# Minibinder variants against Bacillota sigma-70

The target is the DNA-directed RNA polymerase sigma-70 factor from Bacillota.

Target sequence: MNIKEEFCENIRLYEKSMYHLAYSIVRNDADASEIISESIYRAYKNYGSLKNKKAFKTWILRIVHNTAVEMIRKNAKFITMDEIKEDIGGSIKHDITTKITVREAVESLKQPYRTVTVLFYYENLSLSQIAHITNTNIIAVKKQLSRARKKLLEILKEDFMYEKI

Starting binder sequence: MTKEELLQEIKDAIVQVPQDQDQDAIESKVYDIGLYVENFEGDDEVDDSFNELMGAFIKKYEALA

The predicted pose of the binder on its target:
């Protein structure tokens, strides 16, 4: 099997994980797809430098994370308006008559809590792998996870009064 | 609540969460355990155990999305 075929097989194995991470950061399909395409391009260009092929998942996800952060920074001047605040009504809270699901609660988390929750619980990555992917350290990831768990449970416990009656 | 009691509550909840059908009761139980976990901040054994419970909890309700 040639190196291009090997690379493509690895991408297929982890493209769902790549999408989960990208979407956790940008929260829309179009931007997530752009991040995935750019990440694949960057990853292929540097694939020859990957010494431990068993680390492919962590390696590709770090490229996805860095690509997504770059996109957000590039777009920051267009995103700083009040309409990008957490109270965007078209997301979770405009449907006040329905009970919030666990998935909706996870998607409503603020960063870095949404991303660490996705990486730890959905992608089953270790604390050290998450620290590597997100350019942080294990101590920071532990604190982020502890906070994320608390926030997630508070969201699920704090029903709108209309939903709880 | 002692550490040993908390770890046992977590172990019991890990078994119960996949089987229980009362989502509000499960959420309340997991939330209450989480409050006790705060008293053991930095304890790797408690933290790892509660992460496992959170994983079971999230998995049970992920398919509802």

All structures and binding outcomes here are computed predictions, with no experimental measurements behind them.

## Trial 1: A65S

Binding by the A65S variant is predicted to resemble that of the baseline, which is the starting design. A65, the binder's last residue, lies in a loop and rests against target R103. The more polar serine makes no lasting contact with the target, so this terminal packing appears to contribute little. The baseline keeps A65.

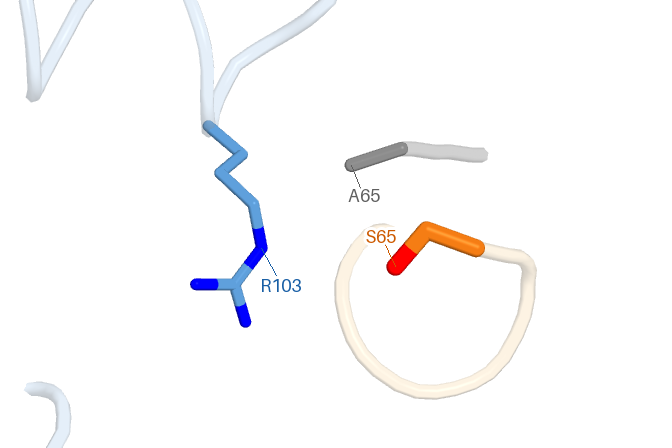
A65S beside target R103, with the old side chain in gray, the new one in orange and the target in blue. The close-ups each come from a single predicted structure, whose polar contacts are dashed; the text counts only contacts that most of the models share.

## Trial 2: N51T

Once N51T is in the sequence, affinity is expected to be lower. N51, on binder helix 3, lies against target F120 and R149 and hydrogen-bonds to target Y121 and R149. The variant cannot be placed reliably on the target, so its contacts are unknown. Threonine is shorter and branches close to the backbone, and it may be unable to reach all of the amide's partners. N51 stays.

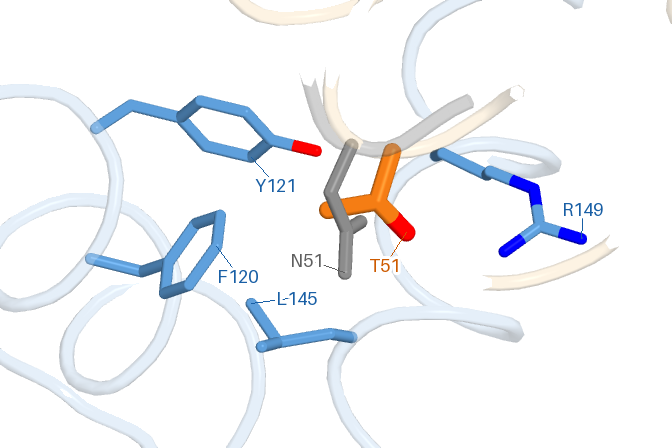
N51T with target F120, Y121, L145 and R149.

## Trial 3: D47Q

With D47Q, predicted binding comes out far stronger than for the baseline. On binder helix 3, the salt bridge from D47 to target R149 becomes a hydrogen bond from a neutral amide. Elsewhere, binder F57 shifts from target V102 to L153, and binder Y61 gains contact with target L156. The salt bridges from binder E27 to target K99 and from binder E62 to target R103 disappear.

The longer glutamine may let the helix settle better against the target's leucines while still engaging R149. D47Q enters the baseline.

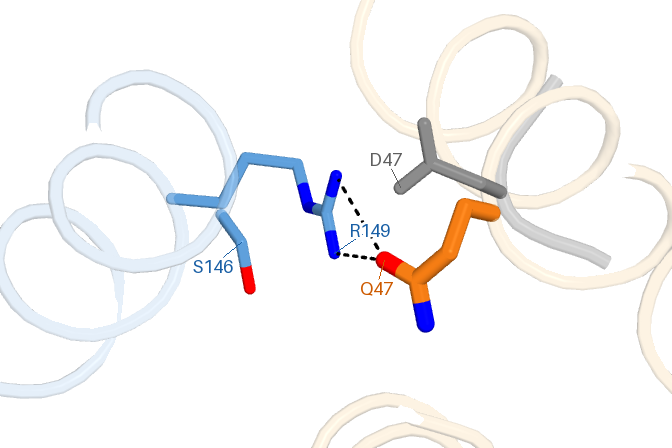
D47Q with target S146 and R149.

## Trial 4: F57L

Binding by the F57L variant is predicted to trail that of the baseline. F57, on binder helix 3, sits against target L153 and L156, whereas leucine only grazes L153. Binder D24 also loses its salt bridge to target K99, and binder Y61 comes away from target L156. The cost could arise locally or from these wider shifts, and the trial does not separate them. F57 is retained.

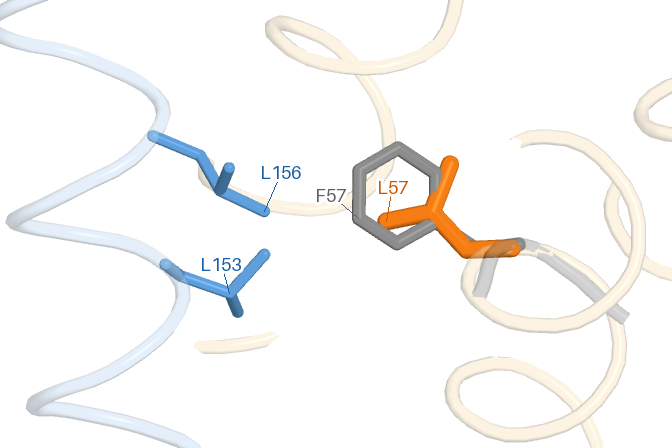
F57L with target L153 and L156.

## Trial 5: E27V

Once E27V is in the sequence, computed affinity is higher. In the baseline, E27 on binder helix 2 has no salt bridge and only skims target L156 and F160. Valine nestles against target L156 and K157. A small hydrophobic side chain probably suits the leucine and the aliphatic part of the lysine better than a carboxylate, which is costly to remove from water. E27V joins D47Q in the baseline.

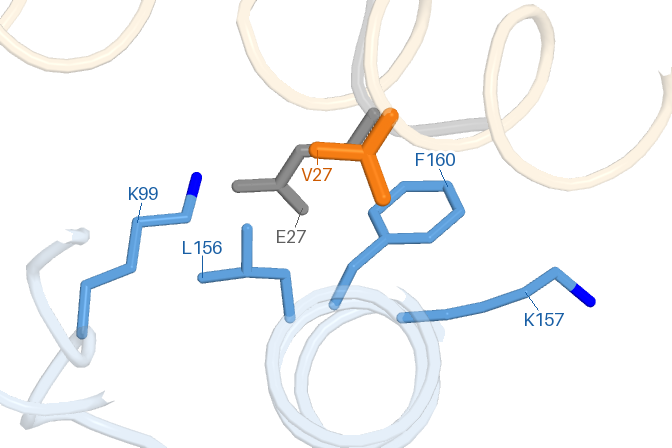
E27V with target K99, L156, K157 and F160.

## Trial 6: D24K

With D24K, modelled binding is about equal to the baseline's. D24, on binder helix 2, forms a salt bridge with target K99 and touches F160, but also lies near the target's negatively charged E163. Lysine keeps the F160 contact, gives up the bridge and approaches the positively charged target K164. Either charge meets a like charge here, which may explain why neither is preferred. D24 stays.

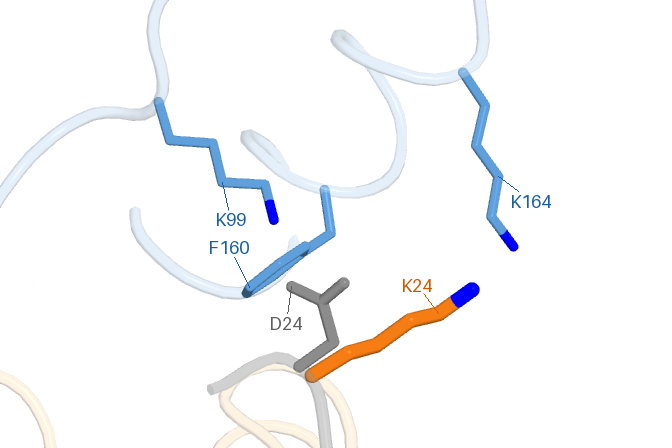
D24K with target K99, F160 and K164.

## Trial 7: Q23M

Predicted binding by the Q23M variant resembles that of the baseline. Q23, on binder helix 2, only brushes target K99, and methionine finds no stable partner. Little seems to be lost with the amide, and the added hydrophobic surface goes unused. The mutation is not carried forward.

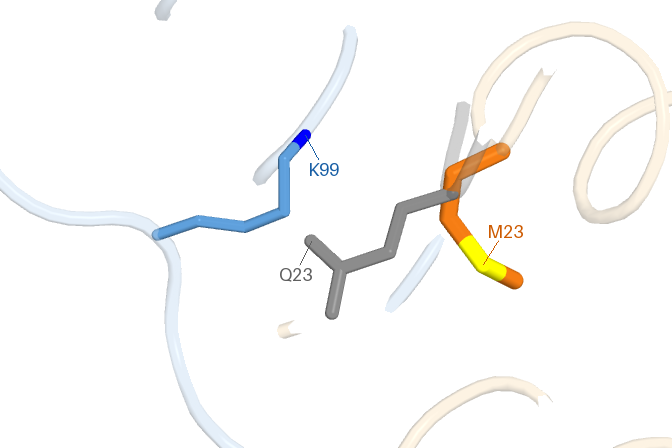
Q23M with target K99.

## Trial 8: A56V

Once A56V is in the sequence, affinity is expected to be essentially unchanged. Position 56 is on binder helix 3, but neither alanine nor valine there makes sustained contact with the target. A neutral result is consistent with a modest size increase outside the interface. The baseline keeps A56.

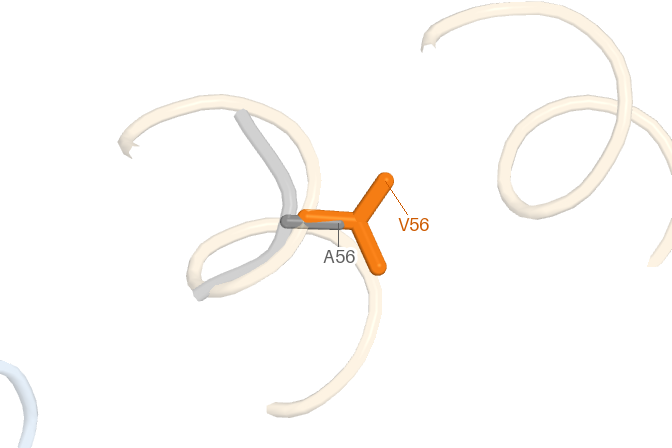
A56V, with no target residue close enough to be drawn.

## Trial 9: D24E

With D24E, predicted binding comes out level with the baseline. The longer acid still touches target F160, but its salt bridge goes to target K164 in place of K99. Trading one lysine for another appears to be an even exchange for this binder position. D24 remains.

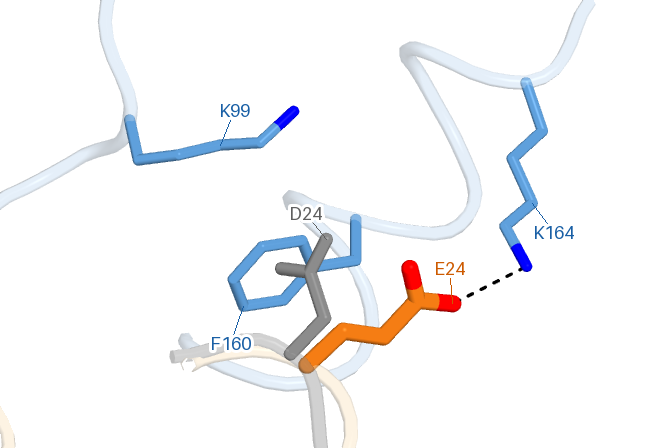
D24E with target K99, F160 and K164.

## Trial 10: Y31W

Binding by the Y31W variant is computed to be similar to the baseline's. Y31, on binder helix 2, lies across target L153, E154 and K157, and tryptophan covers the same residues. Tyrosine probably supplies all the aromatic surface this stretch of target helix can use, since the larger ring reaches nothing new. Y31 is kept.

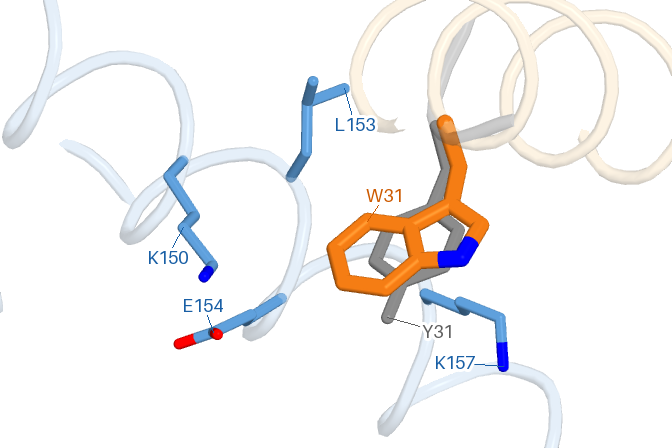
Y31W with target K150, L153, E154 and K157.

## Trial 11: G55M

Once G55M is in the sequence, predicted affinity stays about the same. G55, on binder helix 3, makes only glancing contact with target Y121, while methionine reaches the rings of both F120 and Y121 on the target. Methionine generally pairs well with aromatic rings, so the contacts do not explain the lack of benefit. G55 stays.

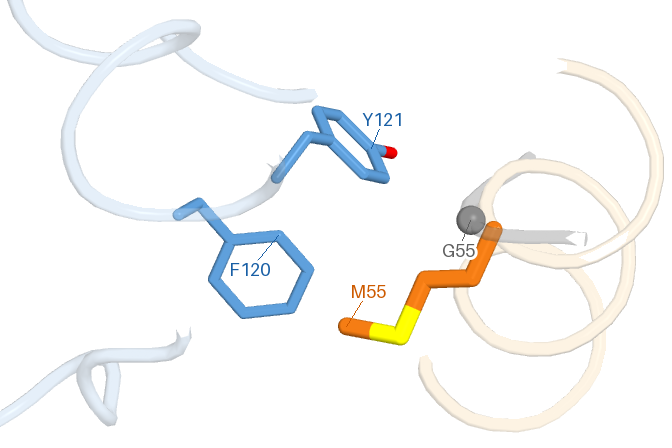
G55M with target F120 and Y121.

## Trial 12: Y61M

With Y61M, modelled binding comes out stronger than for the baseline. Y61, near the end of binder helix 3, hydrogen-bonds to the backbone of target I100 and leans on target T101, V102 and L156. Methionine keeps only V102 from that set and adds target F160. Binder Q23 also takes over from D24 in touching F160, and binder E62 loses contact with V102.

A flexible, nonpolar chain may fit between V102 and F160 well enough to outweigh the lost hydrogen bond. Y61M is carried forward with D47Q and E27V.

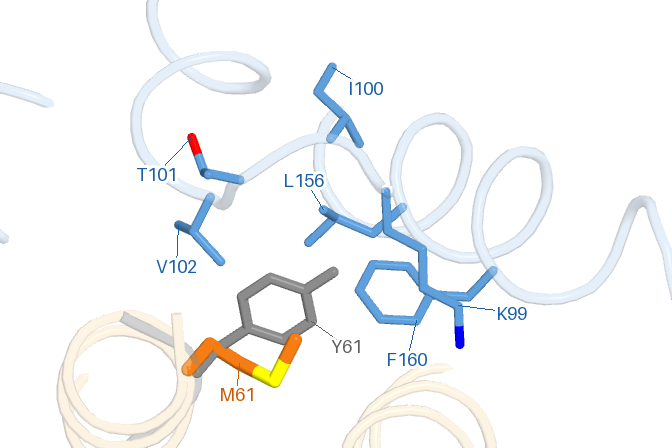
Y61M with target I100, T101, V102, L156 and F160.

## Trial 13: D24K alongside M61

Binding by the D24K variant is predicted to resemble that of the updated baseline. Binder D24 now contributes just its salt bridge to target K99, and lysine exchanges this for packing against target M161. As in trial 6, reversing the charge has no evident cost, suggesting that the bridge is replaceable. The baseline is unchanged.

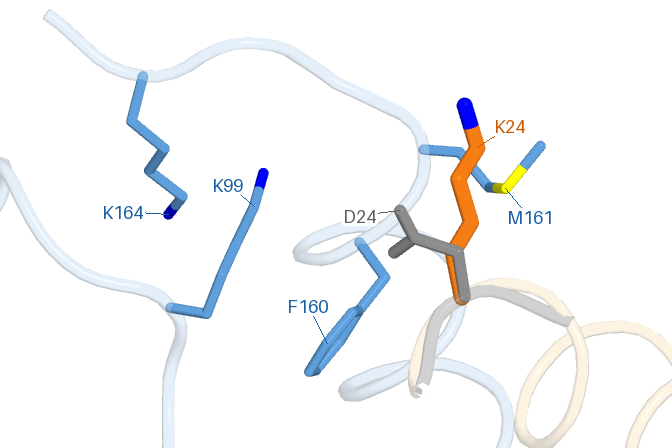
D24K with target K99, F160, M161 and K164.

## Trial 14: V30F

Once V30F is in the sequence, affinity is expected to be far lower. Both side chains meet target L153 from binder helix 2, so the contact changes lie elsewhere. Binder Y31 loses target E154, binder E38 loses its salt bridge to target K150, and binder F50 leaves L153, although binder M54 gains target L152.

The ring is probably too bulky for the space valine fills, and may push neighbors on both binder helices out of position. V30 is retained.

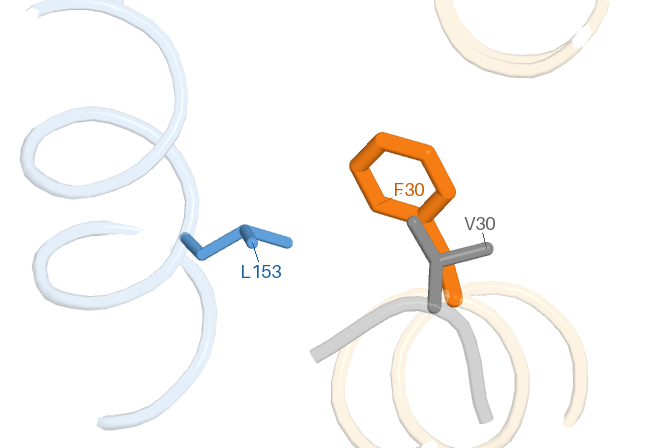
V30F with target L153.

## Trial 15: N51T alongside V27, Q47 and M61

With N51T, predicted binding comes out weaker than for the baseline. This time the modelled contacts can be compared: threonine still touches target F120 and hydrogen-bonds to target R149, but lacks asparagine's hydrogen bond to target Y121. That missing bond is the likeliest cause, and it could also account for the result in trial 2. The binder keeps N51.

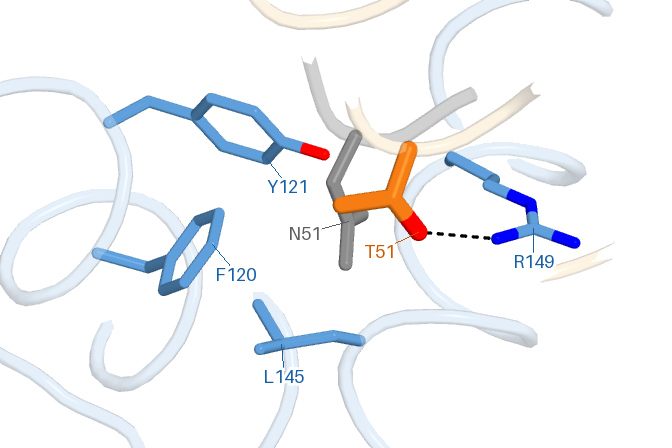
N51T with target F120, Y121, L145 and R149.

## Trial 16: D24M

Computed binding by the D24M variant is close to that of the baseline. Methionine cannot form the salt bridge to target K99 and instead lies along target K164. Acidic, basic and nonpolar residues all fare alike at binder position 24, perhaps because each finds some modest contact on this mixed surface. D24 stays.

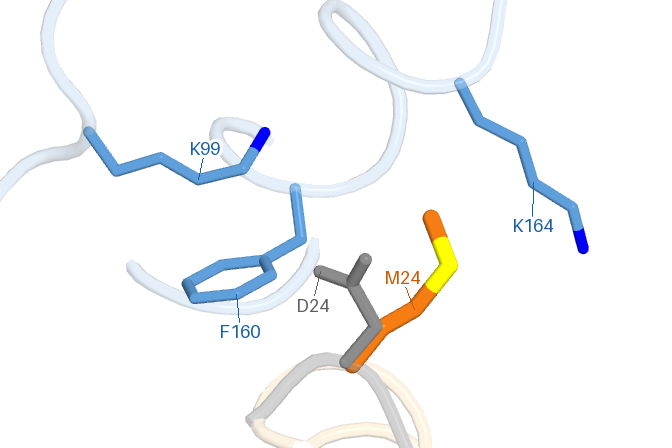
D24M with target K99, F160 and K164.

## Trial 17: F57A

Once F57A is in the sequence, predicted affinity is about unchanged. The ring's contacts with target L153 and L156 vanish, and alanine makes no lasting replacement. Binder Q23 and V27 lose target F160, and binder F50 loses L153. In return, Q23 hydrogen-bonds to the backbone of target I100, binder D24 meets F160, and binder M54 reaches target L152.

These adjustments may compensate for the ring. Side-chain size alone cannot explain why alanine is tolerated when leucine is not, and the two trials use different baselines. F57 is kept.

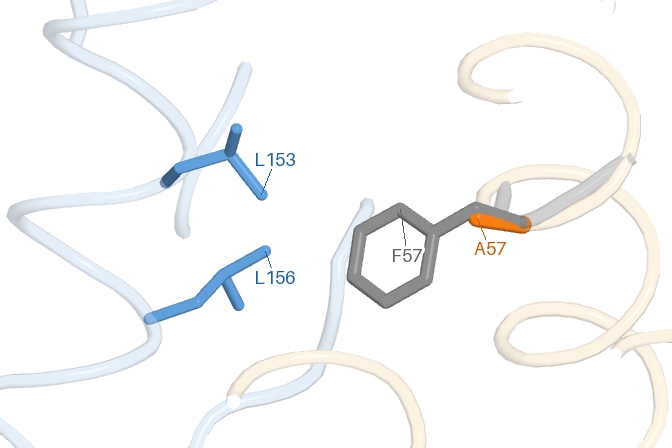
F57A with target L153 and L156.

## Final design: E27V, D47Q and Y61M

The best design carries E27V, D47Q and Y61M. It is predicted to bind far more strongly than the starting design, and its interface is modelled with confidence.

Final binder sequence: MTKEELLQEIKDAIVQVPQDQDQDAIVSKVYDIGLYVENFEGDDEVQDSFNELMGAFIKKMEALA

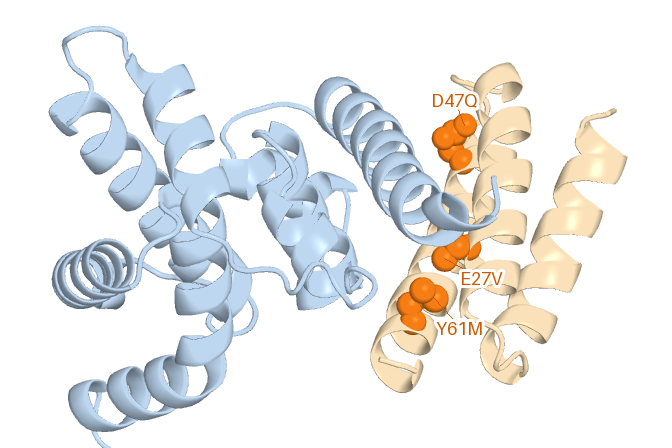
The whole final complex, with the target in pale blue, the binder in pale orange and the side chains from E27V, D47Q and Y61M as orange spheres.

## What this target wants from a binder

The predictions favor nonpolar coverage of target V102, L153, L156 and F160 by binder helices 2 and 3. On the binder, valine is preferred to glutamate at 27, methionine to tyrosine at 61, and valine very much to phenylalanine at 30. Tyrosine and tryptophan serve equally at 31. Binder F50, M54 and I58 extend this hydrophobic face toward target Y121, Y122 and R149, though no trial tests them.

Around target R149, the predictions favor amides on the binder: glutamine at 47, and asparagine at 51, which also bonds to target Y121. Binder E38, D44 and E62 form salt bridges with target K150, K142 and R103, respectively, but their individual value is untested.

The binder substitutions to avoid, by these predictions, are a bulky ring at 30, threonine at 51, and a return to the starting acids at 27 and 47. Position 57 calls for caution, since leucine lowers predicted binding in one background while alanine is neutral in another. The mutations tried at 23, 24, 55, 56 and 65 make little difference, so an added contact or salt bridge is not in itself a reason to expect tighter binding.